Mutations in a minibinder against a Rhizobium VapC family toxin

The binder covers a largely helical surface of a type II toxin-antitoxin system VapC family toxin from an unclassified Rhizobium, where nonpolar side chains lie beside a few charged ones. It is a 63-residue minibinder that meets this surface with two helices. None of these designs has been made or assayed, so all structures and binding effects are computed.

Target sequence: MNYLVDTNVLIWMSMQSSRLSEEITGILESPDNTIWFSAISILEVAIKQSLKKADFNVDPSRLRVALIAEGYHELPVTGAHAVRVLDLPLIHRDPFDRLLVAQALCEDLIVMTADHAIADYPVQNLRV

Starting binder: SAEEVYEELRELAFEIFLEMLEEVRENNEDGDPEETEKIEQRYFQKFIAMLMLAVEIYEEMAQ

Predicted complex (target, then binder):
């Protein structure tokens, strides 16, 4: 299965958070699955670090390098992904969520998310 | 608040970006796909620049 993790899941993965169940951790670690993360999620981490200084201590550059080193795949944002946003229903205004959903639809990926707003889009998703 | 200003600027920047992409789609339907992708990527970089400006405004307000 091919999964695209959202930004919150990426953060939880980097913190080895107990919010990730043993079932989800098994999916993330299984060699039968391909796990993707979006370049837009790395940007969102960088912004969160800038806005929430003392309480958010994730270095986006180190996070990106570590994810690649562990065998996770980075999905760049293409023009085709961006244009696909134009065809999404206007459910909410968060540009990061809308871009992530558009990428998943273009690439036939399953969005791994705890976010109810993403689950309302016409996209395959796995709720964590 | 500074956070509310950031969020509104972020959403405005994205709306402007989507309008630019719509214009490209409408005006370049029969154009060279490679050149169209370059324009779309250039507009995406402009969106990133507007987003970073919104972050700078937040930082100035939070001082």
């Amino acid at each position: 299965m091919n999964y695209l993790v959202d930004t919150n899941v990426l953060i939880w993965m980097s913190m080895q958070s107990s919010r990730l169940s043993e079932e989800i951790t098994g999916i993330l670690e299984s060699p039968d699955n391909t796990i993707w993360f979006s370049a837009i999620s790395i940007l969102e981490v960088a912004i969160k670090q800038s806005l929430k200084k003392a309480d958010f201590n994730v270095d986006p550059s180190r996070l990106r390098v570590a994810l690649i080193a562990e065998g996770y795949h980075e999905l760049p944002v293409t023009g085709a992904h961006a244009v696909r946003v134009l065809d999404l229903p206007l459910i909410h205004r968060d540009p990061f969520d809308r871009l992530l959903v558009a990428q998943a639809l273009c690439e036939d990926l399953i969005v791994m998310t705890a976010d109810h707003a993403i689950a309302d889009y016409p996209v395959q998703n796995l709720r964590v | 608040s500074a956070e509310e200003v950031y969020e509104e600027l972020r959403e405005l920047a994205f709306e402007i970006f989507l309008e630019m992409l719509e214009e490209v789609r409408e005006n370049n339907e029969d154009g060279d796909p490679e050149e169209t992708e370059k324009i779309e990527q250039r507009y995406f970089q402009k969106f990133i620049a507007m987003l970073m400006l919104a972050v700078e405004i937040y930082e100035e307000m939070a001082q």

Each trial mutates the parent, the best design so far. Residues belong to the binder unless labelled as the target's.

Trial 1. Under F17E/E40R/I48L, predicted affinity falls sharply, and no reliable pose emerges. In the parent, F17 rests on target A82, E40 lies against target G79 and V83, and I48 grazes target L43. These small or nonpolar partners offer nothing to pair with a new charge, which may explain the loss.

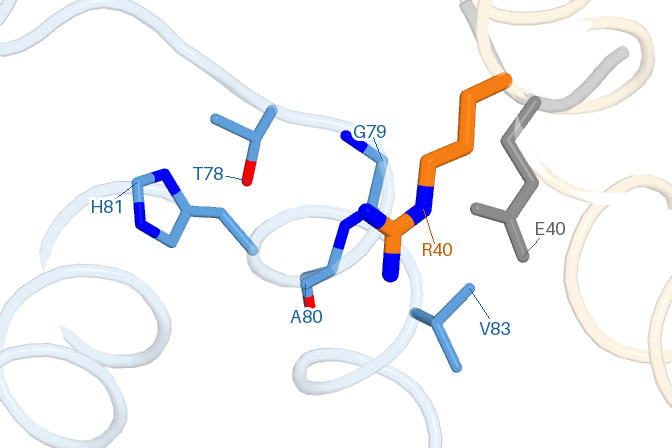
E40R, laid onto the parent's pose, near target G79, A80 and V83, with the old side chain gray, the new one orange and target residues blue. These views use one predicted model apiece and draw its polar contacts as dashes; the description keeps to bonds found in a majority of the models.

Trial 2. Relative to the parent, L18A/L51M is predicted to strongly disfavor complex formation. L18 on helix 1 covers target V85 and L86, and L51 on helix 2 sits against target I47 and F96. The variant cannot be placed with confidence, but a shortened side chain and a more flexible one could weaken both hydrophobic patches.

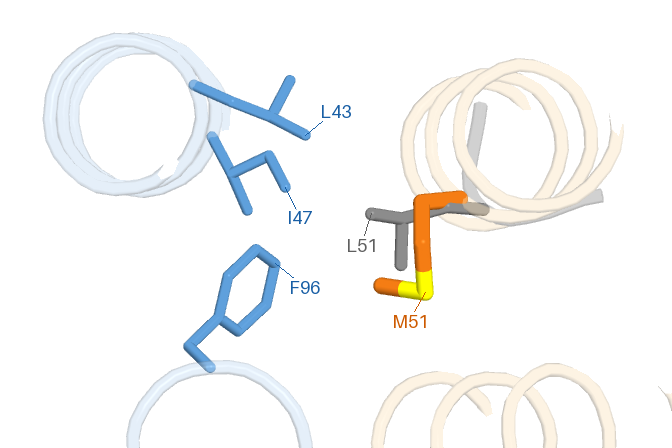
L51M with target L43, I47 and F96.

Trial 3. With R10L/R25K, the binder's hold is expected to loosen greatly, leaving its position uncertain. The parent's R10 contacts target P95, while R25 lies along target L86 and forms a salt bridge with target D87. Lysine keeps that charge but lacks arginine's broad guanidinium group, and leucine removes the other charge altogether.

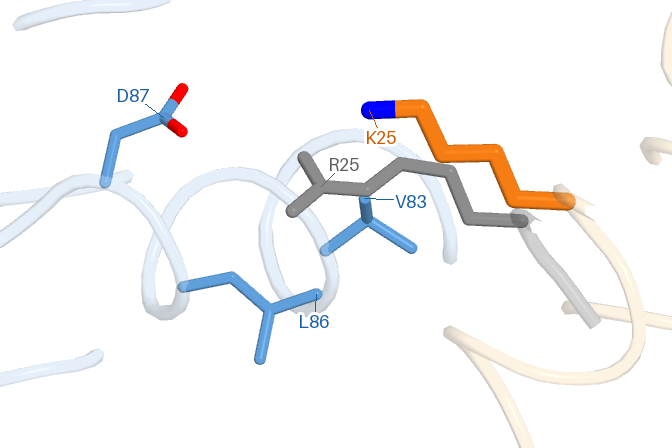
R25K with target V83, L86 and D87.

Trial 4. Under R10I/E11P/L51K/E59Q, the modelled interface becomes much weaker and has no dependable geometry. In the parent, R10 touches target P95, E11 pairs with target R93, and E59 hydrogen-bonds to target S50. Likely liabilities are a proline inside helix 1 and a lysine charge where L51 meets target I47 and F96.

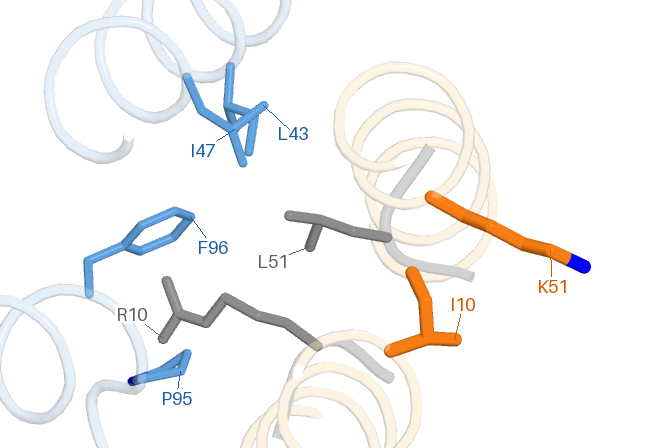
L51K and R10I with target I47, P95 and F96.

Trial 5. Y6M/F14Y/E22I moves predicted affinity far downward, again without a trustworthy pose. The parent sets Y6 against target I47 and L51, F14 among target V85, P95, R98 and L99, and E22 against target L86. Removing a ring, adding a hydroxyl and introducing a branched nonpolar side chain alter all three sites, and their effects cannot be separated.

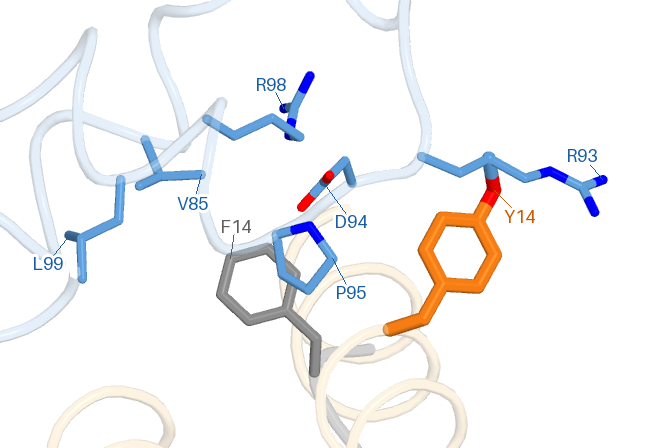
F14Y with target V85, P95, R98 and L99.

Trial 6. Compared with the parent, F14Y/E40A/Y58F strongly favors the complex in the prediction, and all three mutations are carried forward. Y14 gives up target V85 and L99 but keeps P95 and R98, adding a hydrogen bond to the latter. A40 retains target G79 and releases V83, while F58 stays on target L51.

Nearby, E37 gains target G79 and A80, and L21 gains target L86, while F17 and L18 draw back. Alanine may let helix 2 settle closer to the target's glycine, though no mutation is isolated. F14Y also occurs in trial 5, so it does not ensure a gain.

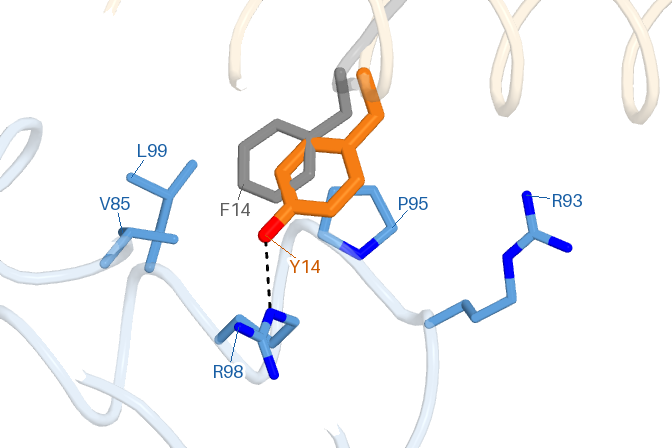
F14Y with target V85, P95, R98 and L99.

Trial 7. With L18Q/L21Q/E37D/E59K, the predicted grip slackens greatly, and no convincing pose remains. L18 and E59 make only marginal contact in this parent, whereas L21 covers target A82 and L86, and E37 reaches target G79 and A80. A polar amide at 21 and a shorter side chain at 37 are therefore plausible causes.

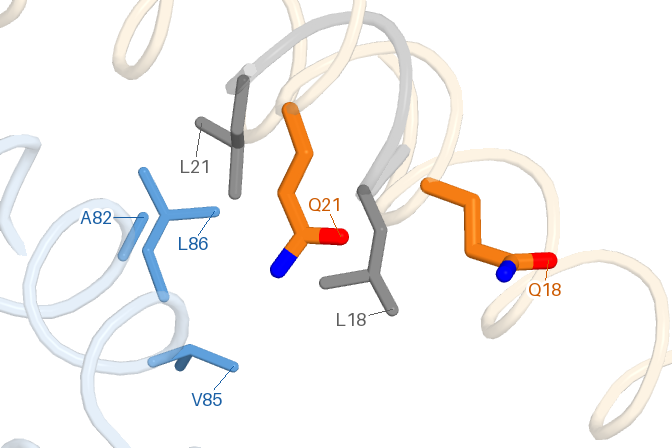
L21Q and L18Q with target A82, V85 and L86.

Trial 8. Under F58W/E59T, the interface is computed to weaken. W58 keeps target L51 and adds target K53, while T59, like the glutamate, only brushes target S50. However, Y6 loses target I47 and E22 loses target L86, suggesting that the larger ring may disturb how the binder sits.

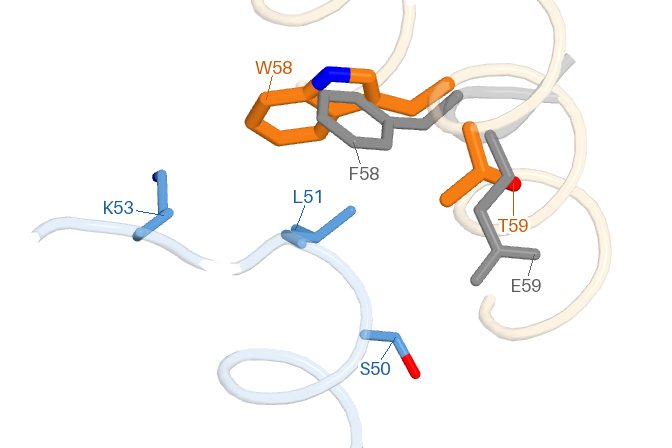
F58W and E59T with target S50, L51 and K53.

Trial 9. E15D/E19R raises predicted affinity, and the variant becomes the parent. On helix 1, D15 preserves the salt bridge that E15 makes with target R93, and neither residue at 19 touches the target consistently. The shorter aspartate might hold the bridge with less flexibility, but the contacts do not explain the gain.

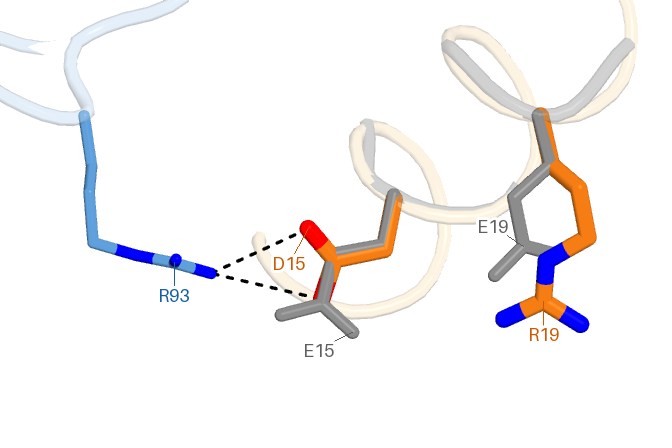
E15D and E19R with target R93.

Trial 10. Relative to the parent, E11Q/R25K is expected to disfavor binding. Residue 11 skims target R93 before and after, and K25 keeps both the contact with target L86 and the bridge to target D87. F47 loses target P95. Weaker attraction to target R93 or a poorer fit of lysine could contribute.

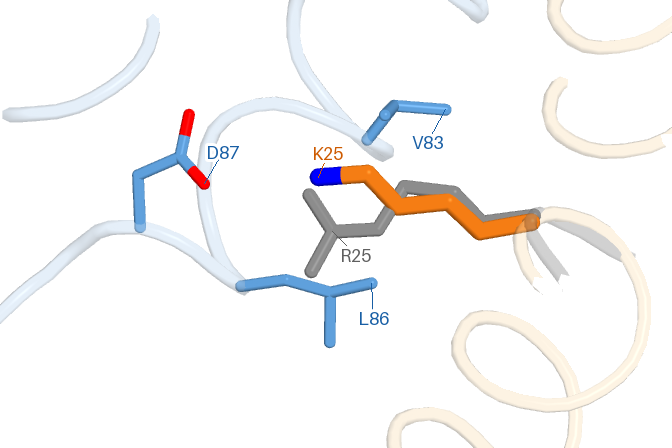
R25K with target V83, L86 and D87.

Trial 11. With E7N/R25G/E37D/L51M, the modelled hold loosens markedly. Position 7 remains off the interface. Glycine, a poor helix former, loses R25's contacts with target L86 and D87. D37 keeps target A80 but loses G79, and M51 keeps target F96 but loses I47. R10 also leaves target P95. New contacts from F17, L21 and E59 to target A82, V83 and S50, respectively, apparently fail to compensate.

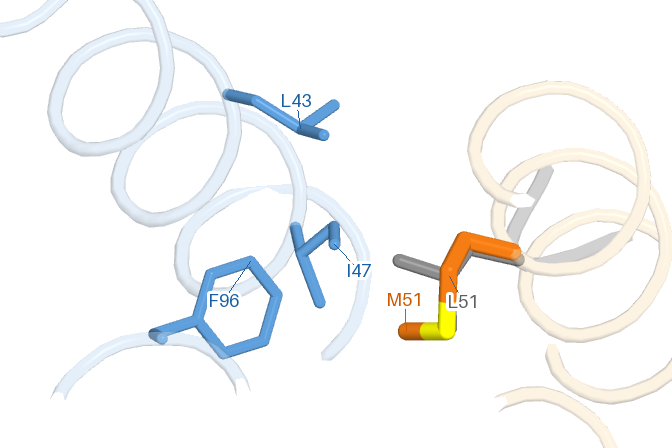
L51M with target L43, I47 and F96.

Trial 12. Under R10Y/Y14F/I48V, the predicted interface becomes weaker. Y10 lies on target P95 and F96 but lacks the arginine's salt bridge to target D94. F14 stays against target P95 and R98 without the hydrogen bond, consistent with a useful role for the hydroxyl. V48 preserves the contact with target L43, while Y6 loses target I47.

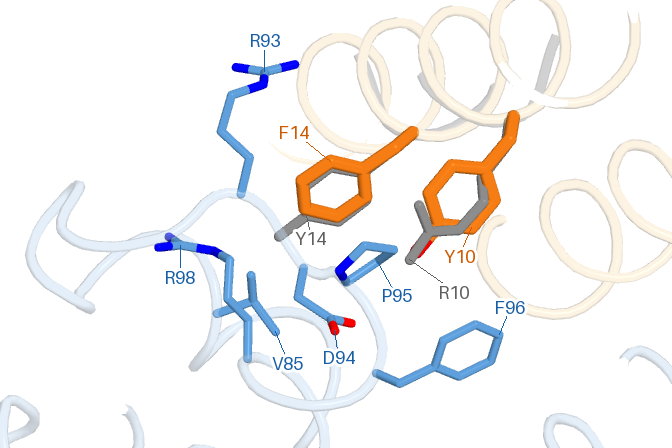
Y14F and R10Y with target D94, P95, F96 and R98.

Trial 13. Y14F/D15E/R25E/A40V lowers computed affinity steeply, and the binder shifts. F14 loses target P95 and the hydrogen bond, lying instead against target L90, R93 and R98. E15 no longer bridges to target R93, and E25 disengages, plausibly repelled by target D87. V40 trades target G79 for A82, V83 and L86, while E37 loses its contacts and L21 leaves target A82. Valine's bulk may help displace the binder, and new contacts near the N-terminus do not offset the losses.

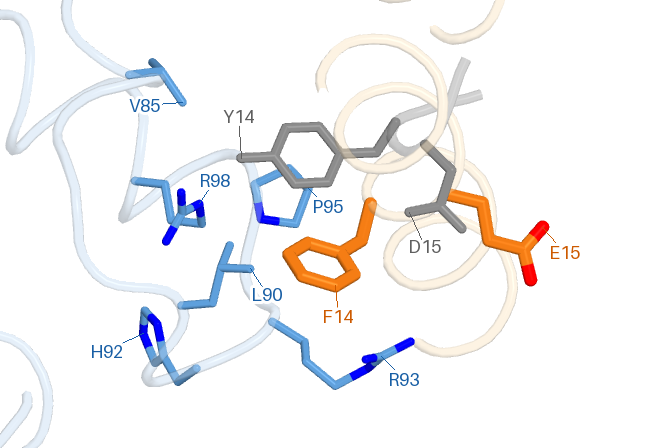
Y14F and D15E with target L90, R93, P95 and R98.

Trial 14. Against the parent, E11N/F17V/F58Y is predicted to make complex formation much less favorable. Residue 11 remains marginal at target R93, and V17 loses the phenylalanine's light touch on target A82. Y58 stays on target L51 and adds a hydrogen bond to its backbone, while L18 regains target L86. These modest changes do not account for so large a drop.

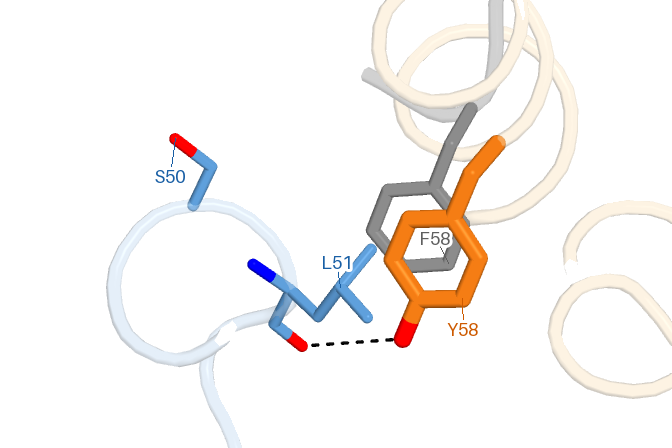
F58Y with target S50 and L51.

Trial 15. With Y14W/L21R, the binder's hold is expected to weaken severely, and no credible pose is found. Tryptophan is bulkier than Y14 and lacks its hydroxyl for bonding to target R98. Arginine puts a charge where L21 meets nonpolar target A82 and L86. Either could be responsible.

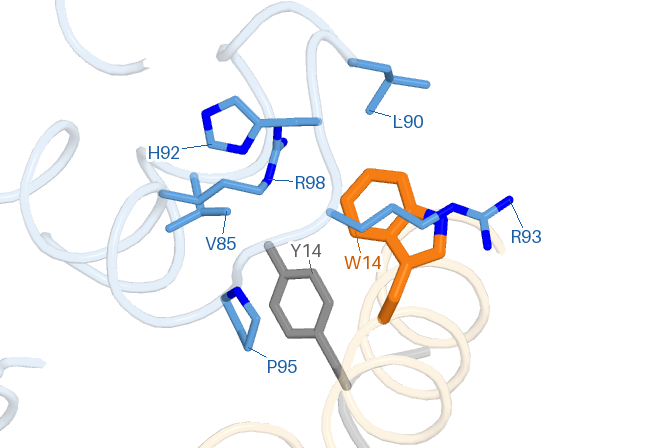
Y14W with target R93, P95 and R98.

Trial 16. Under R10E/M20E/I48V/M61L, the modelled interface becomes stronger, and all four mutations are kept. E10 gives up the bridge to target D94 and only grazes target P95 and F96, so that bridge appears dispensable. V48 maintains contact with target L43, and positions 20 and 61 stay off the interface. F17 regains target A82, and Y14 retains its hydrogen bond to target R98 with less packing against it. Added negative charge might suit the target's nearby arginines, but the contacts offer no clear explanation.

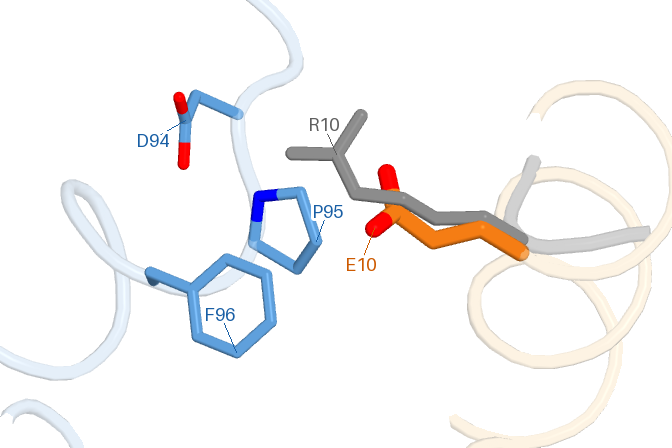
R10E with target D94, P95 and F96.

Trial 17. E10K/Y14M/L18F/F58Y sends predicted affinity far downward. K10 makes no lasting contact, and M14 touches target R93 and P95 but loses the hydrogen bond to R98. F18 now rests on target V85, while F17 leaves target A82. Y58 again bonds to the backbone of target L51. The missing tyrosine at 14 is a plausible cause, as in trial 12.

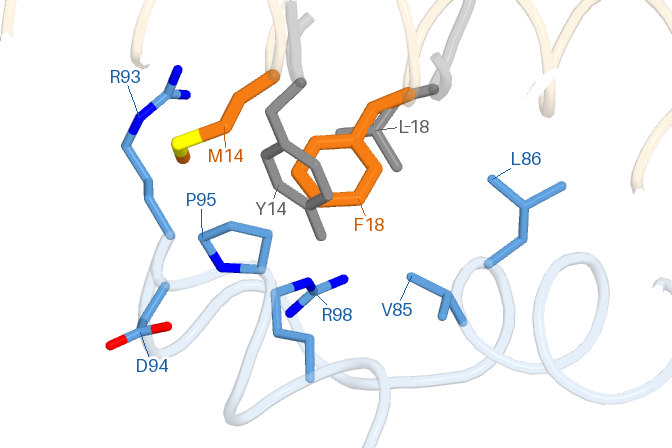
Y14M and L18F with target V85, R93, P95 and R98.

The best design is that of trial 16, carrying R10E/F14Y/E15D/E19R/M20E/E40A/I48V/Y58F/M61L. It is predicted to bind far better than the starting design, with a confidently modelled interface.

Final binder: SAEEVYEELEELAYDIFLRELEEVRENNEDGDPEETEKIAQRYFQKFVAMLMLAVEIFEELAQ

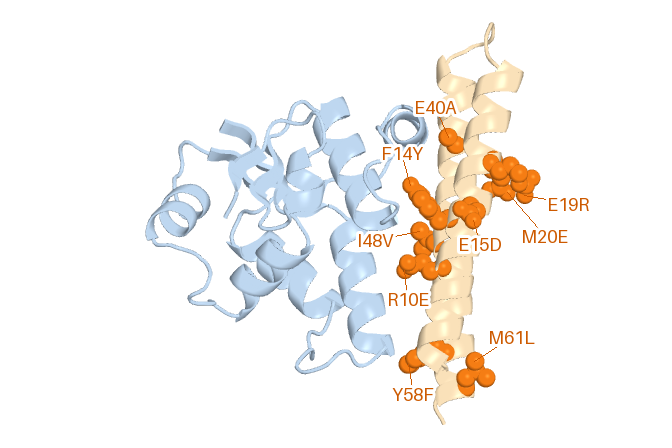
The whole final complex, with the target pale blue, the binder pale orange and side chains that differ from the start as orange spheres.

On helix 1, the predictions favor tyrosine at 14, lying on target P95 and hydrogen-bonding to target R98. They also favor aspartate at 15 for target R93, arginine at 25 for target D87, and leucine at 21 over target A82, V83 and L86. Y6 covers target I47 and L51, and F17 covers target A82.

On helix 2, they favor glutamate at 37 and a small alanine at 40 beside target G79, followed by a hydrophobic face. Leucine at 51 meets target I47 and F96, valine at 48 meets target L43, and phenylalanine at 58 meets target L51. F44, F47 and V55 complete this face but are never varied.

The predictions weigh against polar residues at 21, larger residues at 40, shortening E37, and replacing Y14, R25, L51 or F58. An added contact, such as the hydrogen bond from Y58, does not by itself signal better predicted binding. Because every trial combines mutations, these preferences at single positions remain inferences.